# Nanobody mutations against a nuclear transport factor 2 family protein

The target is a nuclear transport factor 2 family protein from Actinomycetes.

Target sequence: MKPTNDDTIDIARVLALWGHIMDDHELGRLGEVLTEDAVWDGSAFGFDPVVGLDAITSVLSADGHARAHHTTNIVVSEGPDDEVRVRSKGLGIVDGGTVISVVYADEVRRTEDGWRISRRAIHLT

Starting nanobody (the binder), numbered sequentially rather than by an antibody scheme: EVQLLESGGGEVQPGGSLRLSCAASGFTFSKSVMSWYRQAPGKQREWVSFIFPGGVTLYAESVKGRFTISRDNAKNTLYLQMSSLRAEDTAVYYCAKPLLSLFGLGRPDAVDVWGQGTLVTVKP

Predicted complex (target, then binder):
């Protein structure tokens, strides 16, 4: 699917909302940024994927997250079928001022209520 | 001060079972991801399993179906039930507290605190 310029703006808003939800500890709002069948893919680190909004929410409820979550370097491109691809950087500011950087390789899908992440793969920078 | 203390290692015959325990203190155990790693003689330390606060578990392919990670939040204790043990399972097993929560903004392979380890020997 080819994204429009308006789609790109709306998708970037979803990726930014992810950071606010994490920072404000509002995990009950993850359905605003993830699909019900979303896949959180840590396979680059040898882990099985975490499948489904409820399972992902449970995983993200653990302590030890960064103090601040920023999504930067957002590039939105054509994806397969009904999906759009997004590559971005996730920056975490940790206590003591350390910055952690990862790459998000996302697939996003349009729903009746807006764009949602259907798959997020995490890689080291 | 975070402390992790493993126990339950020992010698076992092939096909046997063993249960490892890890007593945890100095942090909010019920809110933390917990893990097991192992190191065979002459090899690099390798990841075995994770358990998340909500009960999601992940396993290395080499132990899937044979090992079960569990936790008792009331006792601040992590467990590893090992079954169908093989010679290649011989290693020092380490309890670990990851540095940051996985799948958020953290390094999934980073460990904050290691236990001292407990030796498991599977006889030839």
């Amino acid at each position: 699917m080819k994204p429009t310029n308006d789609d790109t703006i709306d998708i970037a808003r979803v990726l930014a909302l992810w950071g606010h939800i994490m920072d404000d500890h509002e995990l009950g709002r993850l359905g605003e940024v993830l699909t019900e069948d979303a896949v959180w893919d840590g396979s680059a680190f040898g882990f099985d994927p975490v499948v489904g909004l409820d399972a992902i929410t449970s995983v993200l409820s653990a302590d030890g997250h960064a103090r601040a979550h920023h999504t930067t370097n957002i590039v939105v491109s054509e994806g397969p079928d009904d999906e759009v691809r997004v590559r971005s950087k996730g920056l975490g500011i940790v206590d003591g001022g350390t910055v952690i950087s990862v790459v998000y390789a996302d697939e996003v899908r349009r729903t009746e209520d807006g764009w949602r992440i259907s798959r997020r793969a995490i890689h080291l920078t | 001060e975070v402390q992790l203390l493993e126990s339950g290692g020992g010698e076992v015959q092939p096909g046997g079972s063993l249960r490892l325990s890890c007593a945890a203190s100095g942090f909010t155990f019920s809110k933390s991801v917990m893990s097991w790693y192992r190191q065979a003689p002459g090899k690099q330390r390798e990841w075995v399993s994770f358990i998340f606060p909500g009960g999601v578990t992940l396993y290395a392919e080499s132990v899937k179906g044979r090992f079960t990670i569990s936790r008792d939040n009331a006792k601040n204790t992590l467990y590893l039930q090992m079954s169908s043990l093989r010679a290649e399972d011989t290693a020092v097993y380490y309890c670990a507290k990851p540095l940051l929560s996985l799948f958020g903004l953290g390094r999934p392979d980073a460990v904050d605190v290691w236990g001292q380890g407990t030796l498991v020997t599977v006889k030839p």

All structures and binding effects here are computed, not measured.

## Step 1: S101G+F103P

Q: In the binder's CDR3, S101 shares a backbone hydrogen bond with target G64, and F103 rests on target W40. What does S101G+F103P do?

A: Computed binding goes down, so the starting design remains the current lead. The variant has no reliable pose. Losing an aromatic ring or altering the loop's flexibility could be responsible.

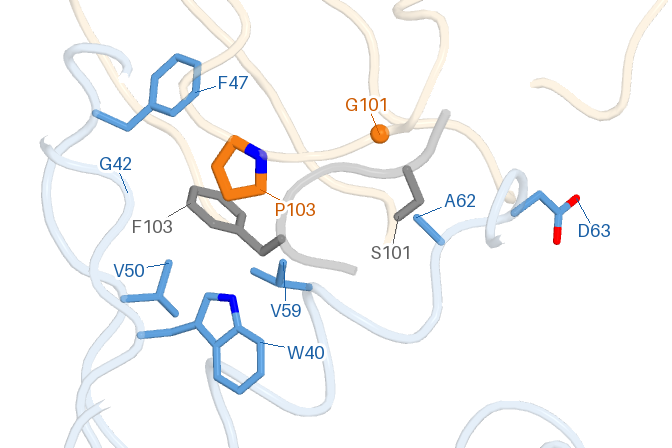
S101G+F103P laid onto the earlier pose near target W40, F47 and D63, with old side chains gray, new ones orange and target residues blue. These views use one predicted model apiece and draw its polar contacts as dashes; the text follows the consensus of the predictions, so the two can differ.

## Step 2: F52L

Q: Binder F52, in CDR2, lies against V59 on a target helix. Can leucine take its place?

A: Computed binding goes down, and F52 stays. Leucine's position is uncertain, but it may cover the valine less well than a broad ring.

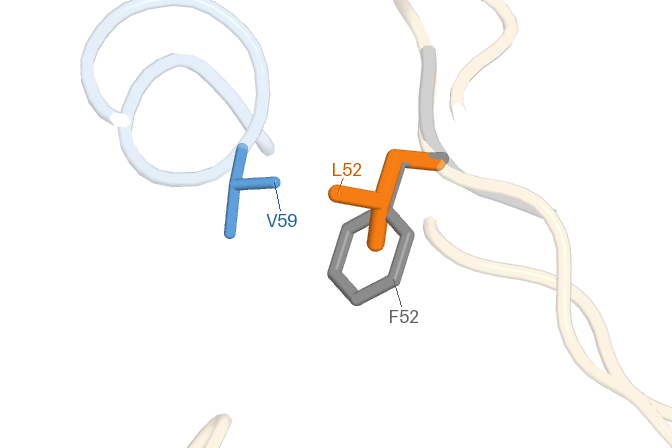
F52L laid onto the earlier pose beside target V59.

## Step 3: V56L

Q: Binder V56, also in CDR2, touches the same target V59. What happens when it lengthens to leucine?

A: The mutation sends computed binding down and is dropped. Without a dependable pose, crowding against the helix is only a possible explanation.

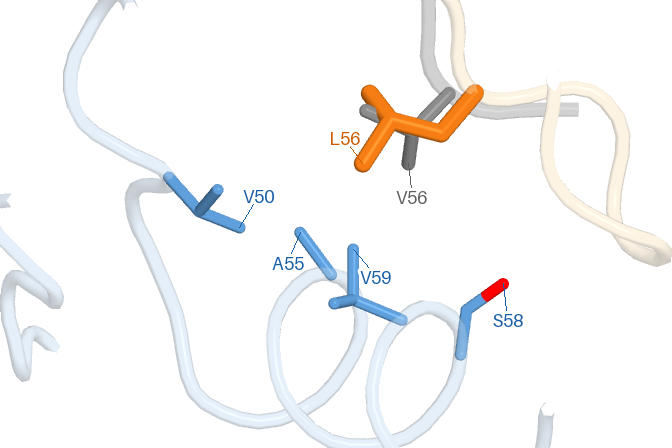
V56L near target V50, A55, S58 and V59.

## Step 4: F50L+G55D

Q: In the binder's CDR2, F50 contacts target F47, while G55 grazes target S58. How does F50L+G55D fare?

A: Computed binding goes down, and neither mutation is kept. No trustworthy pose emerges. The cost could come from losing an aromatic pairing or from replacing a flexible glycine with a charged residue.

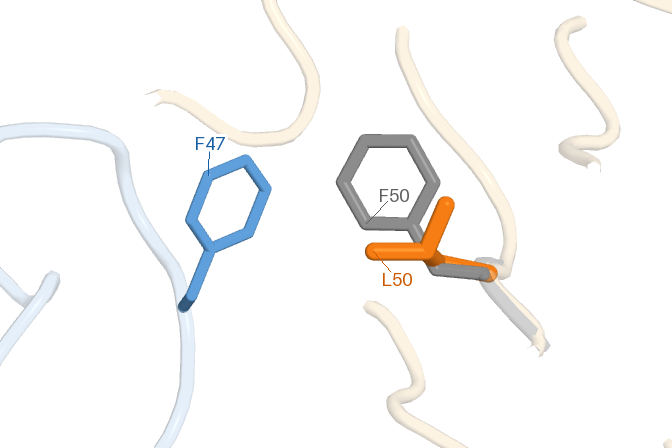
F50L laid onto the earlier pose beside target F47.

## Step 5: F50Y+L100H

Q: Binder F50 meets target F47, and binder L100, in CDR3, meets target G64. What follows from F50Y+L100H?

A: Computed binding holds about level, so the current lead stands. Tyrosine retains target F47, while histidine contacts target V94 and I100 instead of G64. The mutations may each be neutral or may offset each other.

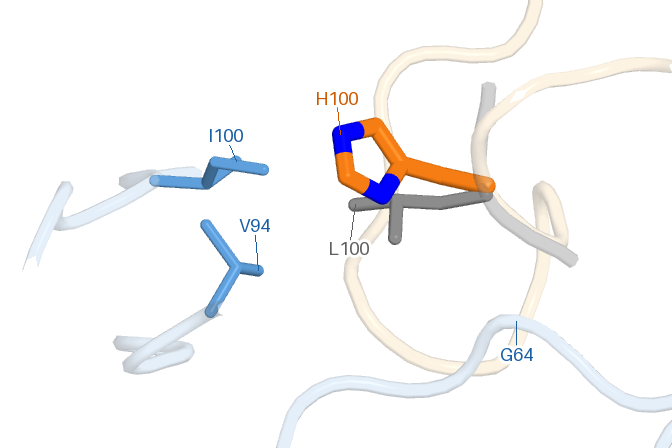
L100H near target G64, V94 and I100.

## Step 6: L58N

Q: Binder L58, in CDR2, lies along target loop residues F47 and D48. What does a polar asparagine do here?

A: Computed binding is little changed, and the mutation is not kept. The pose is uncertain, so contacts cannot explain the tolerance.

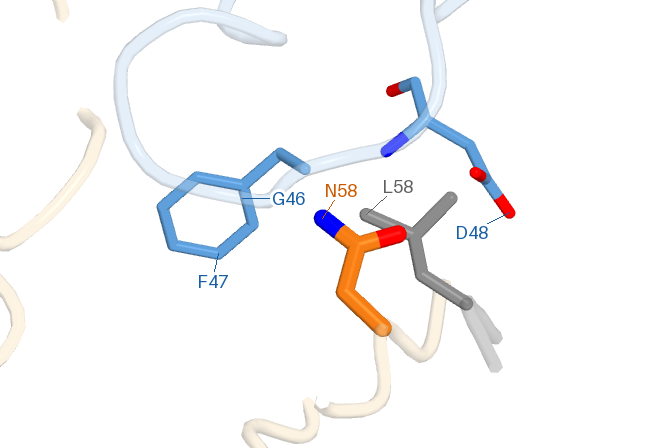
L58N beside target G46, F47 and D48.

## Step 7: G55L+L102E

Q: Binder G55 brushes target S58, and binder L102, in CDR3, has no steady partner. What is the effect of G55L+L102E?

A: Computed binding stays about the same, and the current lead is retained. The pose shifts: binder E102 hydrogen-bonds to target H69, while binder L55 finds no lasting contact. Binder L100 gains target H65, A66 and I100, but binder P108 leaves target F45 and F47, so gains and losses may cancel.

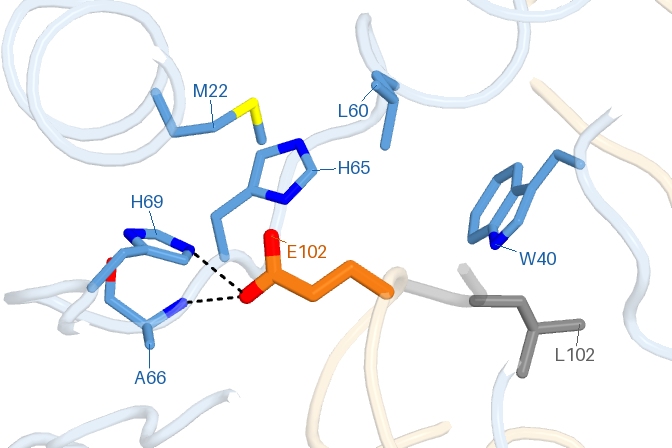
L102E near target W40, H65, A66 and H69.

## Step 8: G54I

Q: Binder G54, in CDR2, lightly touches target S58. How does a branched isoleucine compare?

A: Computed binding goes down, so glycine stays. No pose is convincing. The loop may need glycine's backbone freedom, or may lack room beside the target helix.

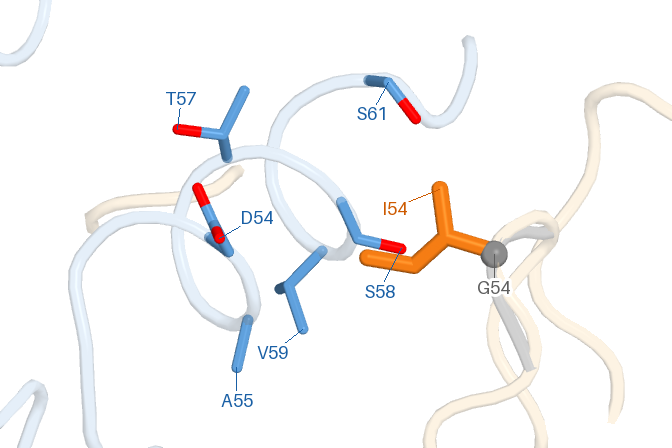
G54I laid onto the earlier pose near target A55, S58 and V59.

## Step 9: G106P

Q: Binder G106, in CDR3, makes no consistent target contact. What happens with proline?

A: Computed binding goes up, and G106P enters the current lead. Proline only skims target F47, but binder L105 now contacts that ring, while binder S101 loses its backbone hydrogen bond to target G64. Proline restricts the backbone, so the benefit probably comes from shaping the loop.

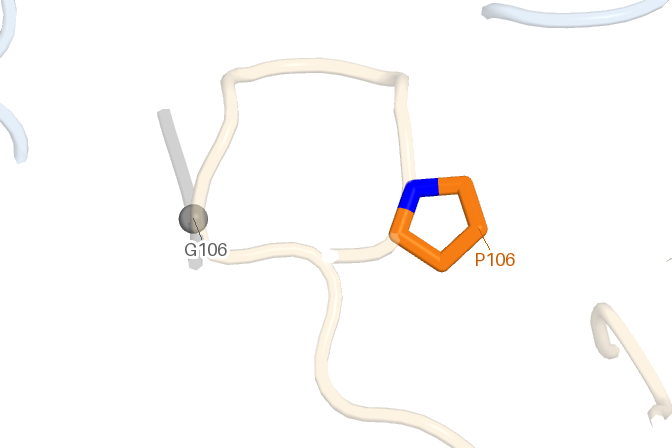
G106P with the old binder laid onto the new pose and no target residue close enough to draw.

## Step 10: L58Q+F103G

Q: In the current lead, binder L58 touches target F47, and binder F103 lies against target strand residues H69, G90, L91, G92, V102 and Y104. What does L58Q+F103G do?

A: Computed binding goes up sharply, and both mutations are carried forward. Glutamine contacts target F47 and D48 and hydrogen-bonds to the latter's backbone. The glycine backbone hydrogen-bonds to target W40. Binder S101 and L105 gain target F45, and binder P106 settles against target F47. Removing the ring may let CDR3 seat better, although this step does not separate the two mutations.

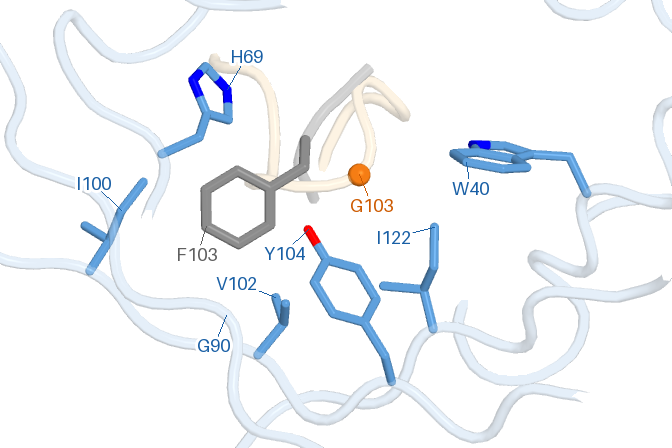
F103G near target W40, H69, G90, V102 and Y104.

## Step 11: Q58N

Q: Binder Q58 touches target F47 and D48 and hydrogen-bonds to the D48 backbone. Does shortening it to asparagine matter?

A: Computed binding barely moves, and Q58 stays. Asparagine makes the same contacts and hydrogen bond, suggesting that either amide can reach.

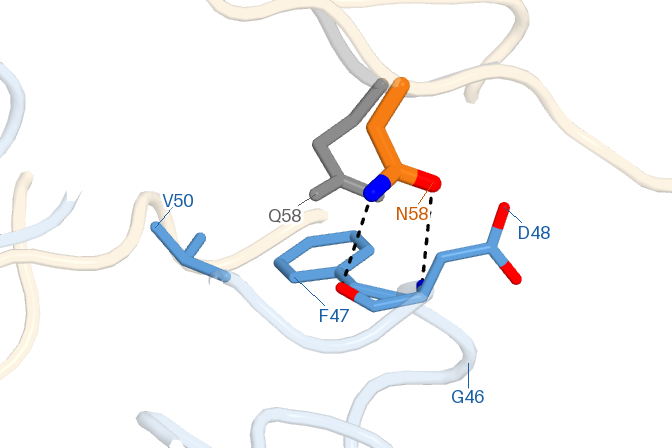
Q58N near target G46, F47, D48 and V50.

## Step 12: Q58L+L100E

Q: Binder Q58 engages target F47 and D48, while binder L100 rests on target G64 and H65. How does Q58L+L100E fare?

A: With this pair, computed binding goes down, and neither is kept. Leucine retains only target F47 and cannot make the side-chain hydrogen bond. Glutamate touches target G64 and V94. Binder S101 gains hydrogen bonds to target G64 and H65, but binder S101 and L105 lose target F45, and binder P106 loses target F47. Either the missing amide or the rearranged CDR3 could explain the decline.

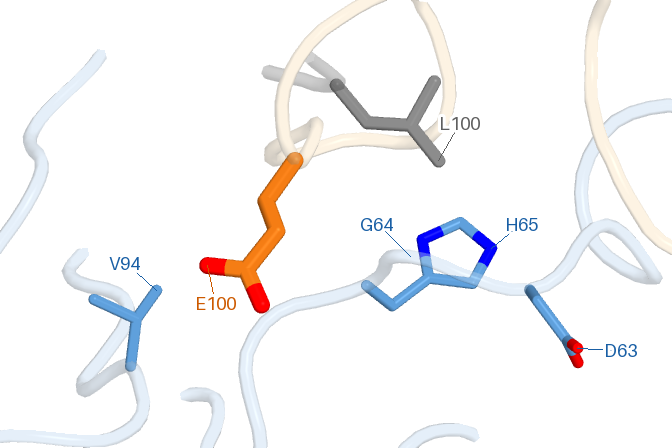
L100E near target D63, G64, H65 and V94.

## Step 13: P106L

Q: Binder P106 sits against target F47. What if leucine replaces it?

A: Computed binding goes down steeply, and proline stays. Leucine still touches target F47; binder L100 gains target A62, and binder S101 loses target F45. Since proline outperforms both glycine and leucine, its backbone constraint probably matters more than hydrophobic contact alone.

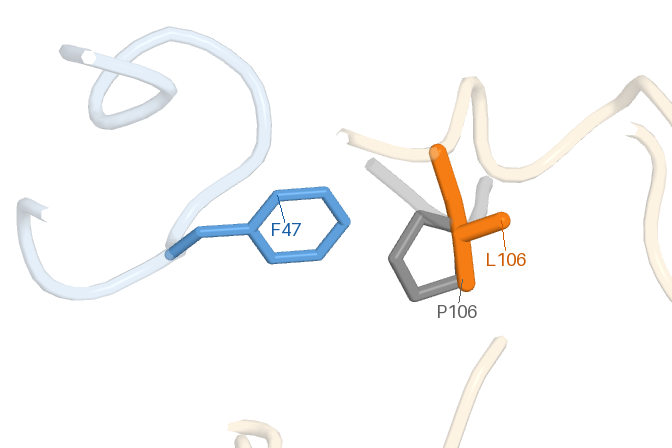
P106L beside target F47.

## Step 14: F50Y

Q: Binder F50 still contacts target F47. What does F50Y do on its own?

A: Computed binding goes up, and Y50 joins the current lead. Tyrosine keeps target F47, the binder's framework W47 gains target G46, and binder L100 loses target H65. The hydroxyl shows no hydrogen bond to the target, so subtle repositioning may be responsible. In step 5, L100H or the different background may have hidden this benefit.

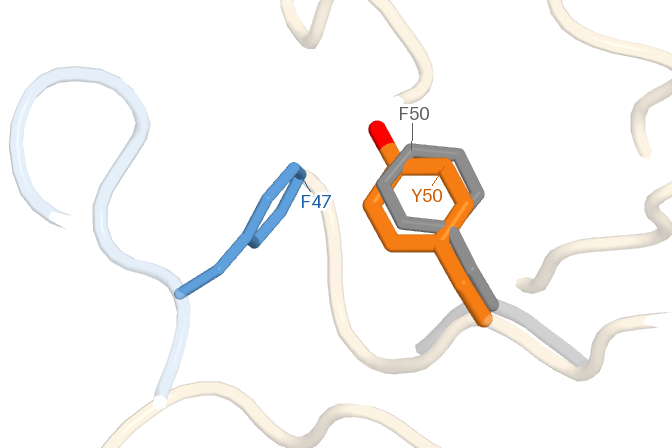
F50Y beside target F47.

## Step 15: R107P

Q: Binder R107, in CDR3, leans on target L124. What does a proline do at this position?

A: Computed binding goes far down, so arginine stays. Proline touches target F45 instead. Binder W47 loses target G46, binder L102 loses target S101, and binder P108 loses target F47. Proline lacks arginine's reach, and placing it between two other prolines may distort the loop.

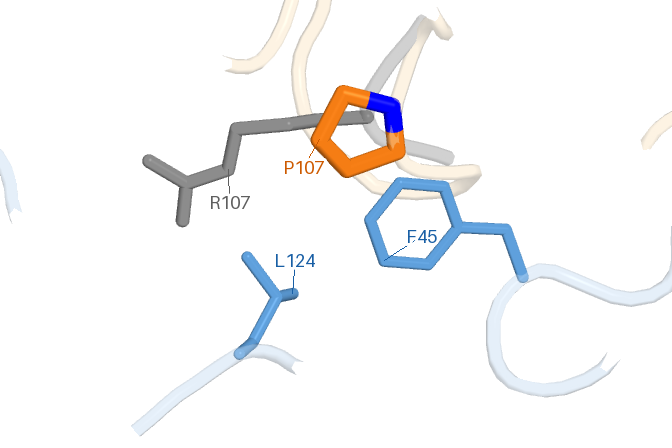
R107P near target F45 and L124.

## Step 16: L100I+G103N

Q: Binder L100 touches target G64, and the backbone of binder G103 hydrogen-bonds to target W40. What comes of L100I+G103N?

A: Computed binding goes down, leaving the current lead in place. Isoleucine contacts target G64 and H65. Asparagine keeps the backbone bond and adds target Y104 and I122, while binder L102 gains a backbone hydrogen bond to target H69. However, binder S101 loses target F45 and binder P108 loses target F47. Those losses may outweigh the gains, though neither mutation can be blamed alone.

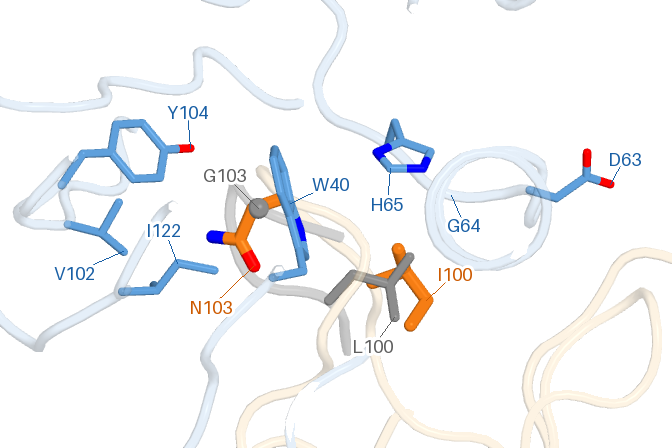
L100I+G103N near target W40, G64, H65, Y104 and I122.

## Step 17: G103L

Q: Binder G103 meets target W40 through its backbone. What happens when it becomes leucine?

A: Computed binding goes down by a large margin, and glycine stays. Leucine reaches target W18, H69 and Y104, but the bond to target W40 disappears. Binder W47 loses target G46 and F47, and binder L102 loses target G90. Bulk here probably keeps the rest of the binder from seating well.

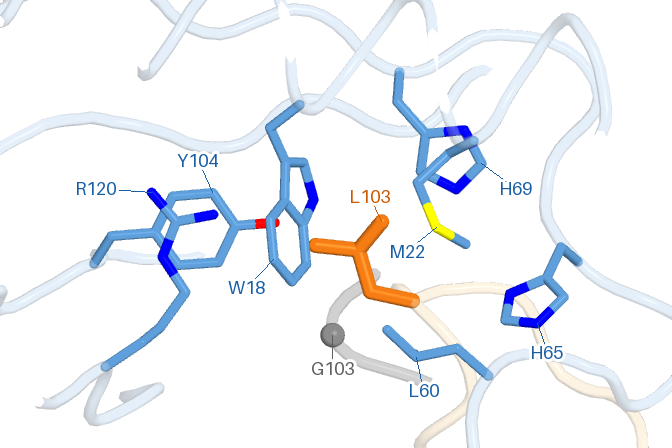
G103L near target W18, H69 and Y104.

## The resulting design

The best design overall comes from step 14 and carries F50Y+L58Q+F103G+G106P. Its computed binding is far above the start's, and its interface is predicted with confidence.

Final sequence: EVQLLESGGGEVQPGGSLRLSCAASGFTFSKSVMSWYRQAPGKQREWVSYIFPGGVTQYAESVKGRFTISRDNAKNTLYLQMSSLRAEDTAVYYCAKPLLSLGGLPRPDAVDVWGQGTLVTVKP

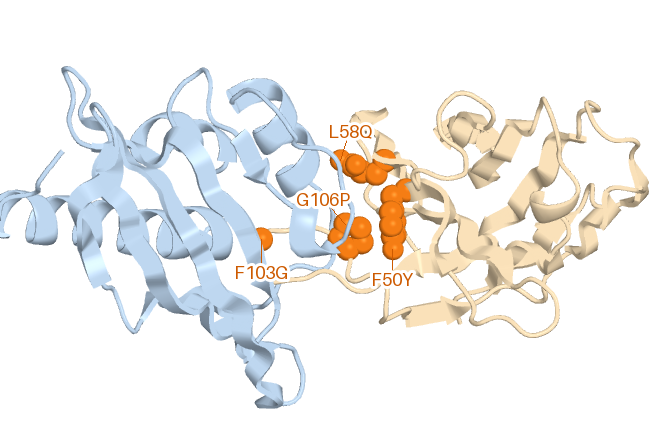
The final complex, with the target pale blue, the binder pale orange and the side chains changed by F50Y+L58Q+F103G+G106P as orange spheres.

## What this target wants from a binder

The predictions favor surrounding the target's aromatic loop residues. Binder W47, Y50, Q58, L105, P106 and P108 gather around target F47, while binder S101, L105 and P108 cover target F45. Tyrosine is preferred at binder position 50. At 58, either glutamine or asparagine reaches the target D48 backbone, though an advantage over leucine is never isolated. Binder K64 forms a salt bridge with target D48, and binder K31 shares a backbone hydrogen bond with target D63; neither is varied.

In CDR3, the predictions favor glycine at 103, proline at 106 and arginine over proline at 107. This arrangement lays the binder's hydrophobic L102 and L105 against the target's strands. Beside the target helix, they favor keeping the binder's aromatic F52, compact V56 and flexible G54.

They disfavor bulk at binder positions 54, 56 and 103, and leucine at 52 or 106. Extra local contacts do not appear to raise computed binding when they cost contact with target F45 and F47.